# Mutations in an antibody Fv designed against a PASTA domain-containing protein

The target is a PASTA domain-containing protein from Nocardiaceae, and the sequence used may represent a single domain of it.

Target sequence: MAPTSSAPVLVPMPAVVCMNLQTAQNTIQAAGVFFSRSADATGAGRMQVLDSNWVVVGQQPSPGELVGEGDAVLSVVKIGEPNPC

The binder is an antibody Fv, with this starting sequence: VH: QVQLQQSGPRLVRPSQTLSLTCAISGDSSSIRLSYWSWIRQSPSRGLEWLGRTFLSKSGSNDYAVSVKSRITVNPDTSRNQFTLQLNSVTPEDTALYYCARQPVLPPPGGPNVFDYWGQGTLVTVSS VL: QSALTQPASVSGSPGQSITISCTGTSSDIGRYDGVNWYQQHPDKAPKVLLYEVSKRASGVSSRFSGSKSGNTASLTISGLQAEDQADYHCSSADDNGKKVFGGGTKLTVL

This is the structural model for those sequences.
């Protein structure tokens, strides 16, 4: 019962809070993880249609923690909405 | 994992300012990455969300339209607390006031709901 | 106007099913799936039951279920038990992410 030999790429999660969503996703891709997810931090469920209109206010995992494909999730609000930045 | 402890006067006269404080204790990383809200409850209106802040430097907040002209929520990051100020109160502001946390971490890390609440403070506005 | 409308009270007998409605508008419940339900026993703060219309919070019995049609969300409690006697609150958010609540529903178990 050996583990799967073809392990997924795990990279240190970059710090992306306070970037716009497009820049945050580009940064994660440059680190080696191509698919990441986003969600409306207010809980309303608004879709992120144009990524550059949204600001990252939370991330999972935290900066420096290892992250694999599809595991990064970014909480976002619209530009101009209250945020910690 | 976090606890919210409320304090402040329970009797306020009409036209004065209602002021409440919510002190937060627990895991500091969970505290920093959350919205912190004030919610009140009365028999006539039920639960009413008033506004929210981040525990970050003073800045923009999000307020309910119904109270926007009278409300201020102030974070105090050095003491892990935030305050409610509601100006020009009337007897209609009599209610049980709660502070509450809404995490901003995305699923599956947790739903974006009010998951931790203070004990509640019944504030009576009367002369 | 983003206030959500709930019936003031509902009642049922042990073992029955009851449904509590929560009606909003096309700018909140009708548009977004950020509908939550909270249970509140006397002298206690509300506790989350459901989020995102139908997802149960951790530890919540499968007797609690949720749905949405148009501008109306529904909480259904099956196999009603005495401990279900409480106040129930729905919540949603509008286009600006502002939170709104219903007026609350008192459930009496007879």
């Amino acid at each position: 019962m050996a583990p799967t030999s073809s392990a997924p790429v795990l990279v240190p999660m970059p710090a992306v809070v306070c970037m716009n969503l497009q820049t945050a996703q580009n940064t994660i891709q440059a680190a080696g993880v191509f698919f990441s997810r986003s969600a409306d931090a207010t809980g309303a469920g608004r879709m992120q249609v144009l990524d550059s209109n949204w600001v990252v206010v939370g991330q999972q995992p935290s900066p420096g923690e290892l992250v694999g494909e599809g595991d990064a999730v970014l909480s976002v609000v619209k530009i101009g909405e209250p945020n910690p930045c | 994992q976090v606890q919210l402890q409320q304090s402040g006067p329970r009797l306020v006269r009409p036209s004065q300012t209602l002021s409440l404080t919510c002190a937060i204790s627990g895991d500091s990383s969970s505290i920093r990455l959350s919205y912190w809200s004030w919610i009140r409850q009365s028999p006539s209106r039920g639960l009413e969300w008033l506004g929210r802040t981040f525990l970050s430097k003073s800045g923009s907040n999000d307020y309910a339209v119904s109270v926007k002209s009278r409300i201020t929520v102030n974070p105090d990051t050095s003491r892990n607390q935030f305050t409610l100020q509601l100006n020009s109160v009337t007897p209609e502001d009599t209610a049980l006031y709660y502070c509450a946390r809404q995490p901003v971490l995305p699923p599956p890390g947790g739903p974006n709901v009010f998951d931790y609440w203070g004990q509640g403070t019944l504030v009576t506005v009367s002369s | 106007q983003s206030a959500l409308t709930q019936p003031a009270s509902v009642s049922g007998s042990p073992g029955q099913s009851i449904t509590i409605s929560c009606t909003g508008t096309s700018s909140d419940i009708g548009r977004y799936d950020g509908v939550n339900w909270y249970q509140q026993h006397p002298d206690k703060a509300p506790k989350v039951l459901l989020y995102e219309v139908s997802k149960r919070a951790s530890g919540v019995s499968s007797r609690f279920s949720g749905s949405k049609s148009g501008n109306t969300a529904s909480l259904t409690i099956s196999g009603l038990q005495a401990e279900d006697q409480a106040d129930y609150h729905c919540s949603s958010a509008d286009d600006n992410g502002k939170k709104v609540f219903g007026g609350g529903t008192k459930l009496t178990v007879l």

Numbering is sequential along each chain. Binder residues are marked heavy or light, and unmarked residues belong to the target. The site comprises a loop from Ala41 to Arg46, neighbouring strands bearing Val57, Gln60 and Ser75, and the C-terminal stretch around Pro82.

In the starting design, heavy CDR2 reaches the C-terminal stretch, heavy CDR3 spans the strands and the beginning of the loop, and the light chain meets the loop between Thr42 and Arg46. All structures and binding effects described here are model predictions, so experiments might show something different.

## Light Asp95 to Ser

If we introduce light Asp95 to Ser, what we see is tighter predicted binding, and this design becomes the running best. The backbone of this CDR3 aspartate hydrogen-bonds to Arg46, whereas serine only grazes that residue. Light Arg31 and light Tyr32 gain hydrogen bonds to the backbones of Ala44 and Gly43, respectively. Light Tyr32 also shifts its packing from Arg46 to Gly45, while heavy Val104 loses its packing on Ala41. The benefit may be indirect, arising from a better fit of light CDR1 along the loop.

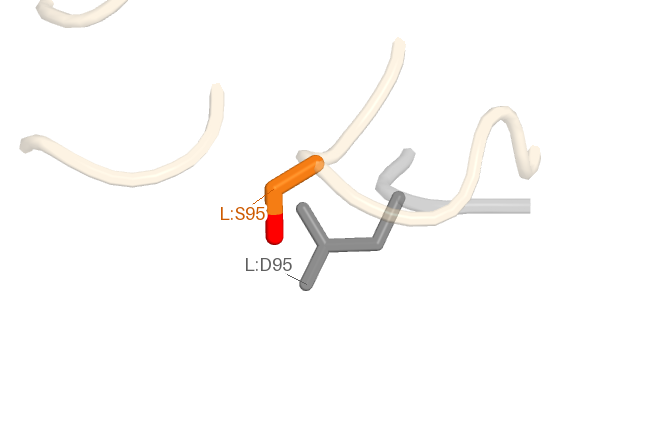
Light Asp95 to Ser, with the old side chain gray and the new one orange; target residues, blue in close-ups, are too distant to be drawn here. Throughout, dashed lines are the polar contacts of just the one model drawn; some don't hold up in repeat predictions, and the text doesn't count them.

## Heavy Pro107 to Thr

It seems from the prediction that the heavy Pro107 to Thr variant binds about as strongly as the running best, which stays unchanged. Neither residue at this CDR3 position keeps contact with the target. Elsewhere, heavy Phe54 and heavy Val104 gain packing while heavy Tyr35 loses its contacts with Thr42 and Pro82, and these shifts may cancel.

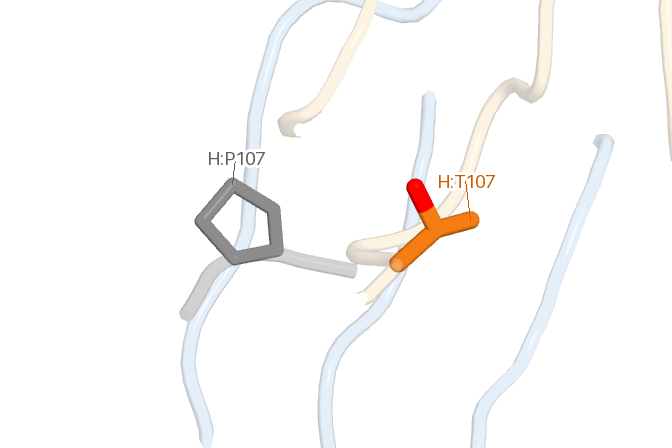
Heavy Pro107 to Thr, with the old binder laid onto the new pose and no target residue near enough to draw.

## Heavy Gly109 to Glu

Where heavy Gly109 is mutated to Glu, predicted affinity slips, and the mutation is dropped. The CDR3 glycine has no stable target contact, while glutamate rests against Gln60. That contact may not repay the loss of glycine's backbone freedom or the cost of partly burying a charge.

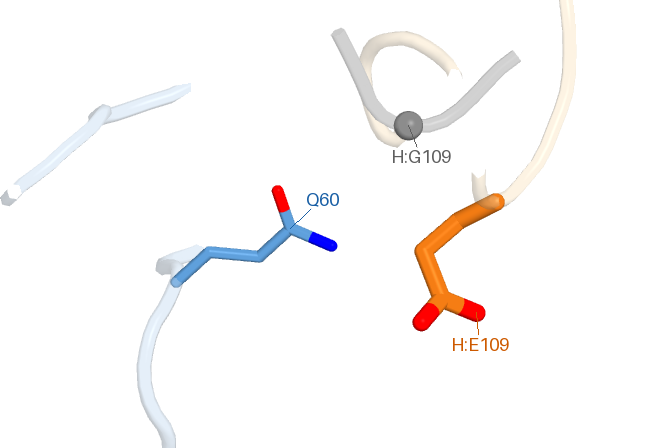
Heavy Gly109 to Glu, with target Gln60.

## Heavy Leu105 to Lys

If we introduce heavy Leu105 to Lys, we see looser modelled binding, so leucine stays. Both side chains only brush Ser75, and heavy Ser60 gains a hydrogen bond to the Gly80 backbone. These contacts do not explain the decline.

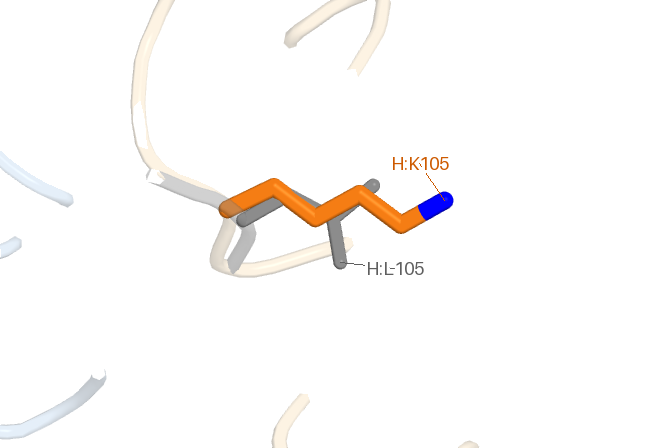
Heavy Leu105 to Lys, with no target residue near enough to draw.

## Heavy Leu105 to Tyr

The heavy Leu105 to Tyr variant seems, as modelled, to bind about as strongly as the running best, and is not carried forward. Where leucine only skims Ser75, tyrosine packs against Ala41 and Gly43, and its backbone hydrogen-bonds to Ser75 and the Ala41 backbone. Other heavy CDR3 residues gain contacts too, although heavy Tyr35 loses its bond to the Pro82 backbone. A richer set of contacts thus need not improve predicted binding.

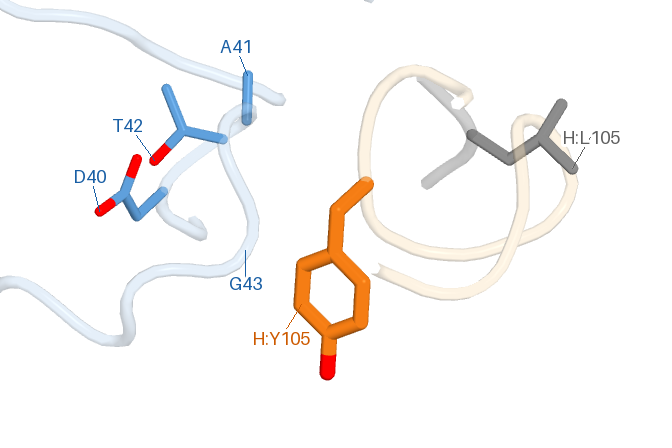
Heavy Leu105 to Tyr, with target Asp40, Ala41, Thr42 and Gly43 and the old binder laid onto the new pose.

## Heavy Phe54 to Leu

Where heavy Phe54 becomes Leu, computed affinity falls sharply, and the design is set aside. In the running best, this CDR2 ring lies against Pro82, Asn83 and Pro84. The variant cannot be placed reliably on the target. Aromatic rings stack well against prolines, and leucine, although hydrophobic, may lack the broad, flat face this patch needs.

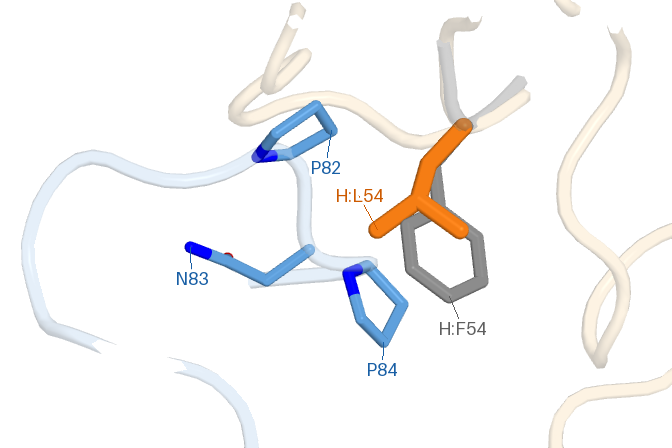
Heavy Phe54 to Leu, laid onto the earlier design's pose, with target Pro82, Asn83 and Pro84.

## Heavy Tyr35 to Phe

If we introduce heavy Tyr35 to Phe, the prediction is tighter binding, giving a new running best. The CDR1 tyrosine packs against Thr42 and Pro82 and hydrogen-bonds to the Pro82 backbone. Phenylalanine gives up the bond, keeps the packing and also reaches Ala41 and Val77. Removing the hydroxyl probably lets the ring settle among these largely nonpolar side chains.

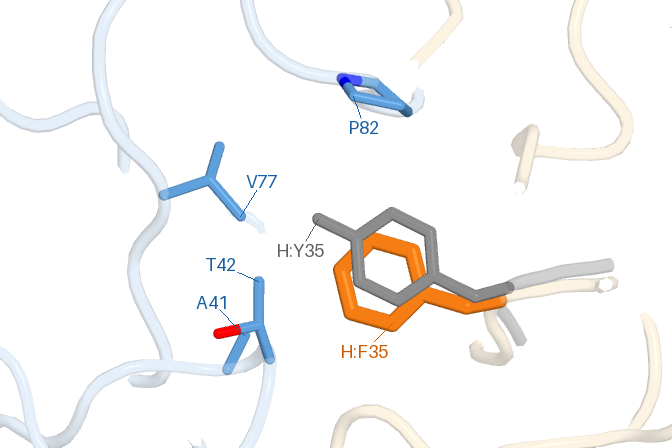
Heavy Tyr35 to Phe, with target Ala41, Thr42, Val77 and Pro82.

## Heavy Leu33 to Ile, light Ala93 to Val and light Lys99 to Phe

It seems that the variant with heavy Leu33 to Ile, light Ala93 to Val and light Lys99 to Phe has far weaker predicted binding than the running best, and it is discarded. Beforehand, heavy Leu33 grazes Val57, light Ala93 sits against Ala44, and light Lys99 hydrogen-bonds to the Thr42 backbone. No dependable complex emerges afterwards. Crowding at Ala44 or loss of the lysine's bond could contribute, but the effects cannot be separated.

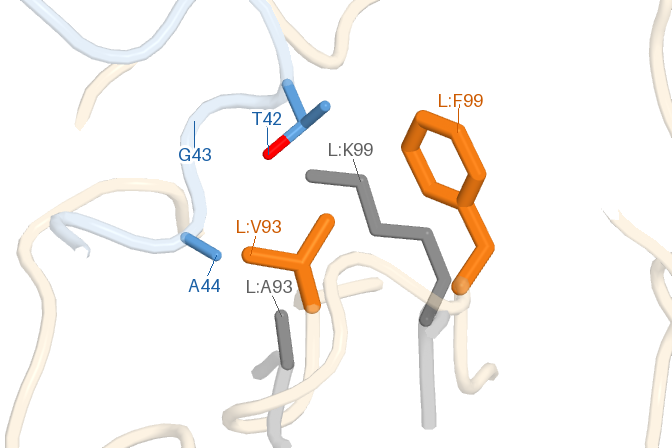
Light Ala93 to Val and light Lys99 to Phe, with target Thr42, Gly43 and Ala44.

## Heavy Leu33 to Phe, heavy Pro107 to Thr and heavy Pro111 to Met

Where heavy Leu33 to Phe, heavy Pro107 to Thr and heavy Pro111 to Met are combined, predicted affinity climbs, and all three enter the running best. Heavy position 33 trades a glancing contact with Val57 for packing against Val17. The two CDR3 positions have no lasting target contact before or after. The new hydrophobic contact is a plausible cause, and the threonine alone was neutral in an earlier design, but replacing both prolines may also alter the CDR3 backbone. No single mutation can be credited.

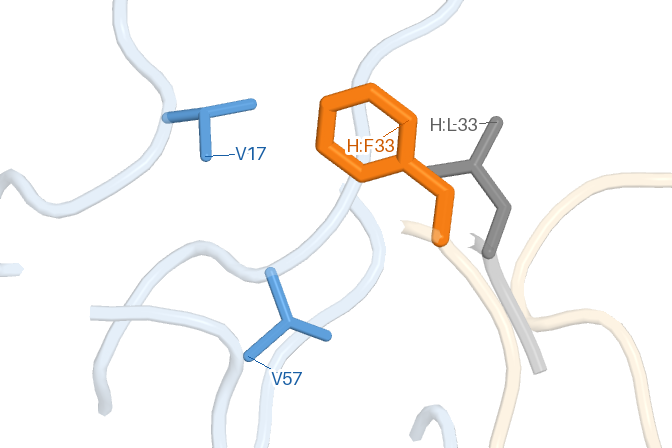
Heavy Leu33 to Phe, with target Val17 and Val57.

## Heavy Arg32 to Leu, heavy Gln102 to Glu and light Ser95 to Gln

If we introduce heavy Arg32 to Leu, heavy Gln102 to Glu and light Ser95 to Gln, we see looser computed binding, and none is kept. Heavy Gln102 hydrogen-bonds to the backbone of Ala41 and Thr42, which glutamate hardly contacts. Heavy position 32 loses faint contacts with Val17, Cys18 and Pro84, while light position 95 still skims Arg46. Among other shifts, heavy Phe35 loses its packing on Thr42. Charged glutamate cannot donate hydrogen bonds to backbone carbonyls, which may explain the result, although this mutation is not tested alone.

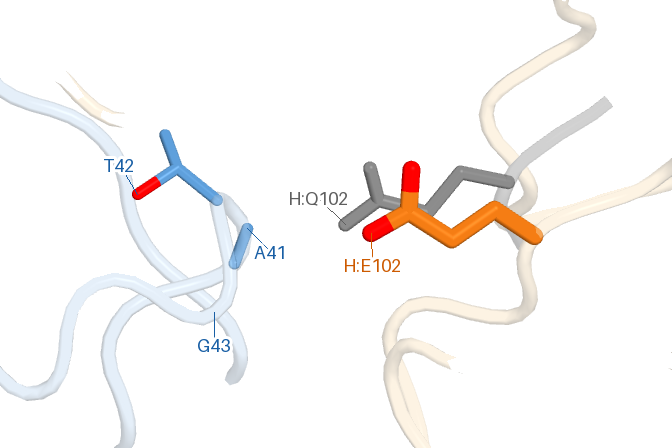
Heavy Gln102 to Glu, with target Ala41, Thr42 and Gly43.

## Heavy Phe54 to Gln

The heavy Phe54 to Gln variant is predicted to bind far less strongly than the running best, which is retained. The ring now packs against Val57 as well as Pro82, Asn83 and Pro84, whereas the variant has no trustworthy placement. A flexible polar side chain is probably a poor cover for this mostly nonpolar surface.

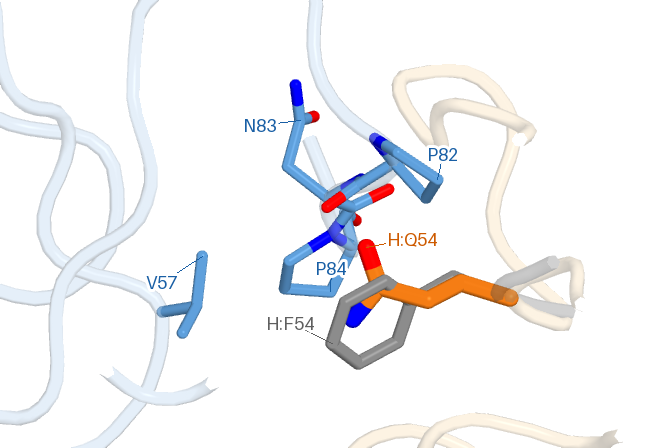
Heavy Phe54 to Gln, laid onto the earlier design's pose, with target Val57, Pro82, Asn83 and Pro84.

## Heavy Phe54 to Glu, heavy Asn112 to Leu and light Ala93 to Phe

Where heavy Phe54 to Glu, heavy Asn112 to Leu and light Ala93 to Phe are made together, modelled affinity drops steeply, and the design is dropped. The original residues pack against the proline patch, Gly43 and Ala44, respectively, and the variant's contacts are uncertain. Trading the ring for an acid near Glu81 could suffice, though the other mutations may also fit the target loop poorly.

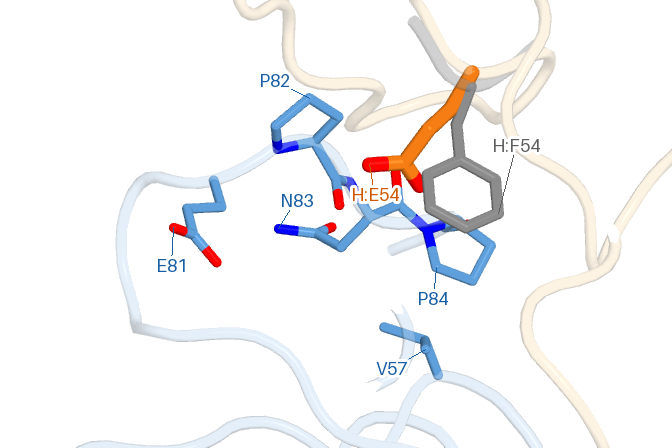
Heavy Phe54 to Glu, laid onto the earlier design's pose, with target Val57 and Glu81 through Pro84.

## Light Gly97 to Tyr

If we introduce light Gly97 to Tyr, looser binding is expected, so glycine stays. Tyrosine turns marginal contacts with Thr42, Ala44 and Arg46 into packing, and the heavy chain gains contacts with Gln59, Asn83 and Pro84. However, heavy Phe35 loses its packing on Ala41 and Thr42, as does heavy Arg52 on Thr42. The bulky ring may displace interactions more valuable than those it adds.

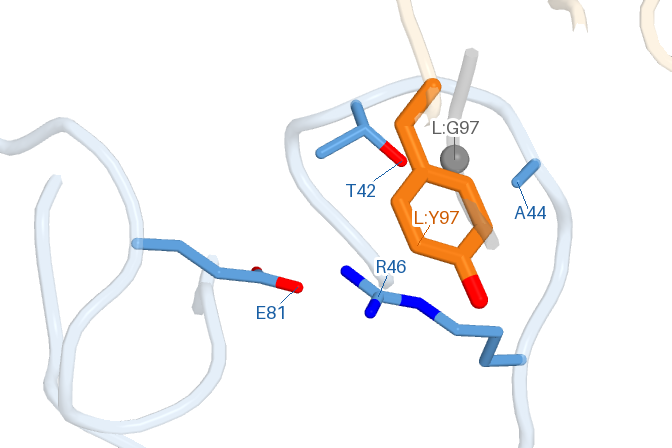
Light Gly97 to Tyr, with target Thr42, Ala44, Arg46 and Glu81.

## Heavy Leu105 to Thr, heavy Pro106 to His and light Ala93 to Lys

It seems that the variant with heavy Leu105 to Thr, heavy Pro106 to His and light Ala93 to Lys binds, as modelled, far less strongly than the running best, and it is not kept. By this stage heavy Leu105 lies against Gly58 and Gln59, heavy Pro106 against Gln60, and light Ala93 against Ala44. The variant yields no reliable binding arrangement. Disturbed strand packing and crowding of the target loop are both possible causes.

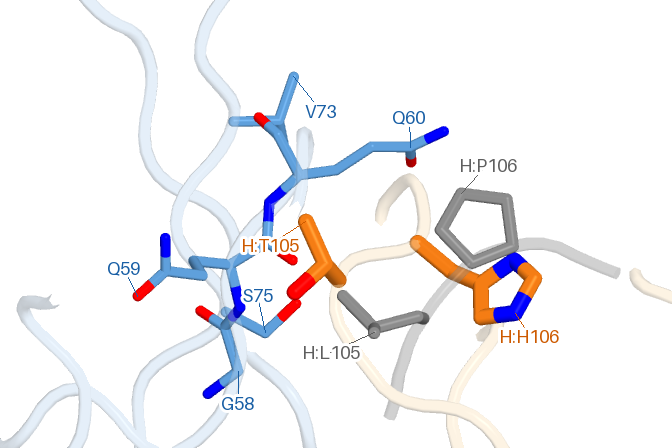
Heavy Leu105 to Thr and heavy Pro106 to His, with target Gly58, Gln59, Gln60, Val73 and Ser75.

## Heavy Phe54 to Asn

Where heavy Phe54 becomes Asn, predicted affinity falls a long way, and phenylalanine remains. Packing against Val57 and Pro82 through Pro84 gives way to a complex too uncertain to interpret. Since leucine and glutamine fare similarly, the ring's size and shape probably matter beyond hydrophobicity alone.

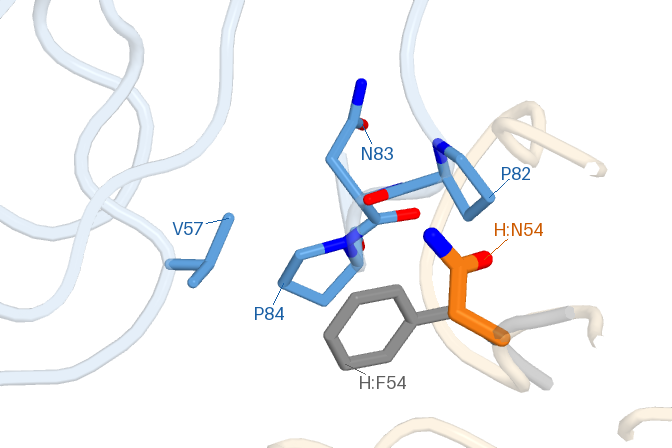
Heavy Phe54 to Asn, laid onto the earlier design's pose, with target Val57, Pro82, Asn83 and Pro84.

## Heavy Pro106 to Ile

If we introduce heavy Pro106 to Ile, we see much looser predicted binding, and the running best stands. Proline rests against Gln60, while the variant cannot be positioned with confidence. Proline's constrained backbone may hold heavy CDR3 against the strands in a way that branched isoleucine cannot.

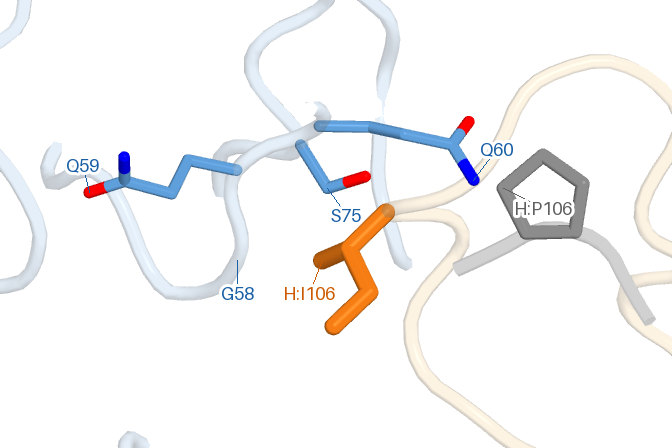
Heavy Pro106 to Ile, laid onto the earlier design's pose, with target Gly58, Gln59, Gln60 and Ser75.

## Heavy Val104 to Asp, heavy Leu105 to Ile and light Asn96 to Asp

The variant with heavy Val104 to Asp, heavy Leu105 to Ile and light Asn96 to Asp is computed to bind far less strongly than the running best, and is set aside. Heavy Val104 packs against Ala41 and Val57 and bonds through its backbone to Ser75. Heavy Leu105 covers Gly58 and Gln59, and light Asn96 brushes Arg46 and Glu81. The new contacts cannot be determined. Burying a charge at the valine's nonpolar site is a plausible cause, but is not isolated here.

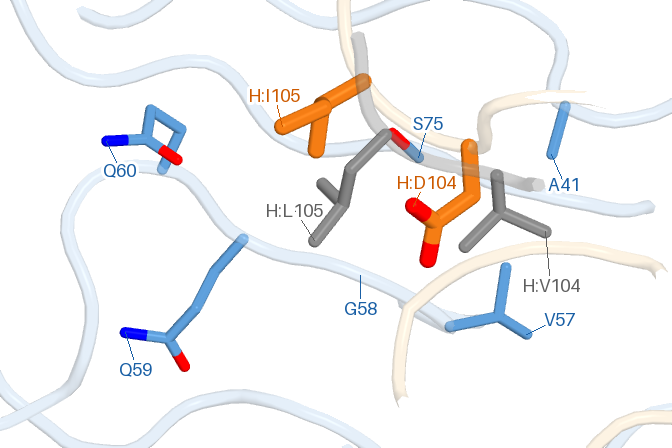
Heavy Val104 to Asp and heavy Leu105 to Ile, with target Ala41, Val57 through Gln60, and Ser75.

## Heavy Ser58 to Gly

Where heavy Ser58 is mutated to Gly, modelled affinity slips, and serine is retained. Slight contacts with Asn83 and Cys85 disappear, while heavy Ser60 gains a bond to the Gly80 backbone. These small changes explain little, although glycine may loosen the CDR2 loop that carries heavy Phe54.

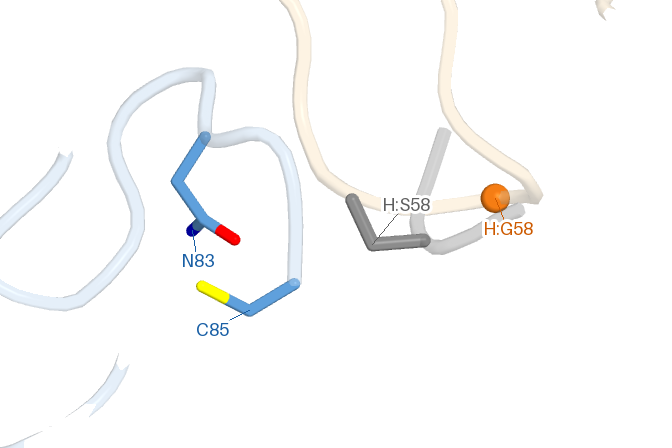
Heavy Ser58 to Gly, with target Asn83 and Cys85.

## The overall best design

The best design carries light Asp95 to Ser together with the heavy-chain mutations Leu33 to Phe, Tyr35 to Phe, Pro107 to Thr and Pro111 to Met. It is predicted to bind far better than the starting design, and its interface is modelled with confidence.

Final sequence: VH: QVQLQQSGPRLVRPSQTLSLTCAISGDSSSIRFSFWSWIRQSPSRGLEWLGRTFLSKSGSNDYAVSVKSRITVNPDTSRNQFTLQLNSVTPEDTALYYCARQPVLPTPGGMNVFDYWGQGTLVTVSS VL: QSALTQPASVSGSPGQSITISCTGTSSDIGRYDGVNWYQQHPDKAPKVLLYEVSKRASGVSSRFSGSKSGNTASLTISGLQAEDQADYHCSSADSNGKKVFGGGTKLTVL

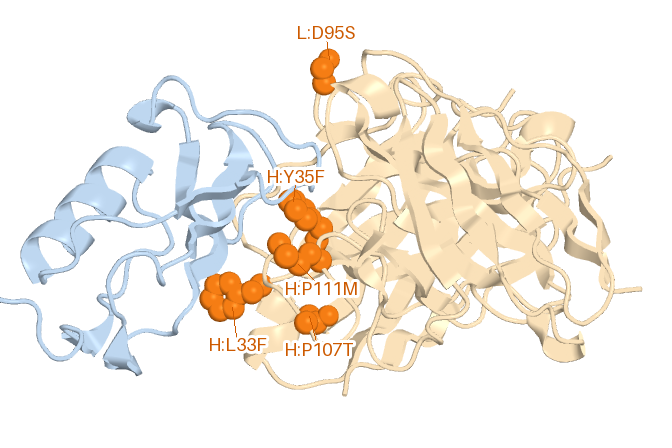
The whole final complex, with the target pale blue, the binder pale orange and side chains that differ from the start as orange spheres.

## What this target wants from a binder

The predictions favor aromatic rings on the target's nonpolar patches. Heavy Phe54 covers Val57 and Pro82 through Pro84, and every replacement tried is very costly. Heavy position 35 prefers phenylalanine to tyrosine against Ala41, Thr42, Val77 and Pro82. Heavy Phe33 reaches Val17, though its support comes only from a combined change.

Along the strands, the favored design uses nonpolar heavy Val104, Leu105 and Pro106, with the clearest evidence for the proline. At the target loop it offers hydrogen bonds to the backbone from heavy Gln102 and light Arg31, Tyr32 and Lys99, and keeps small residues at light positions 93, 95 and 97. Of these loop-facing positions, only light 95 and 97 are tested alone.

The predictions disfavor lysine at heavy 105, glutamate at heavy 109, glycine at heavy 58 and a bulky ring at light 97. Combined changes also caution against acids at heavy 102 and 104 and larger residues at light 93. Above all, they favor preserving the aromatic packing and the fit of heavy CDR3 over simply adding contacts.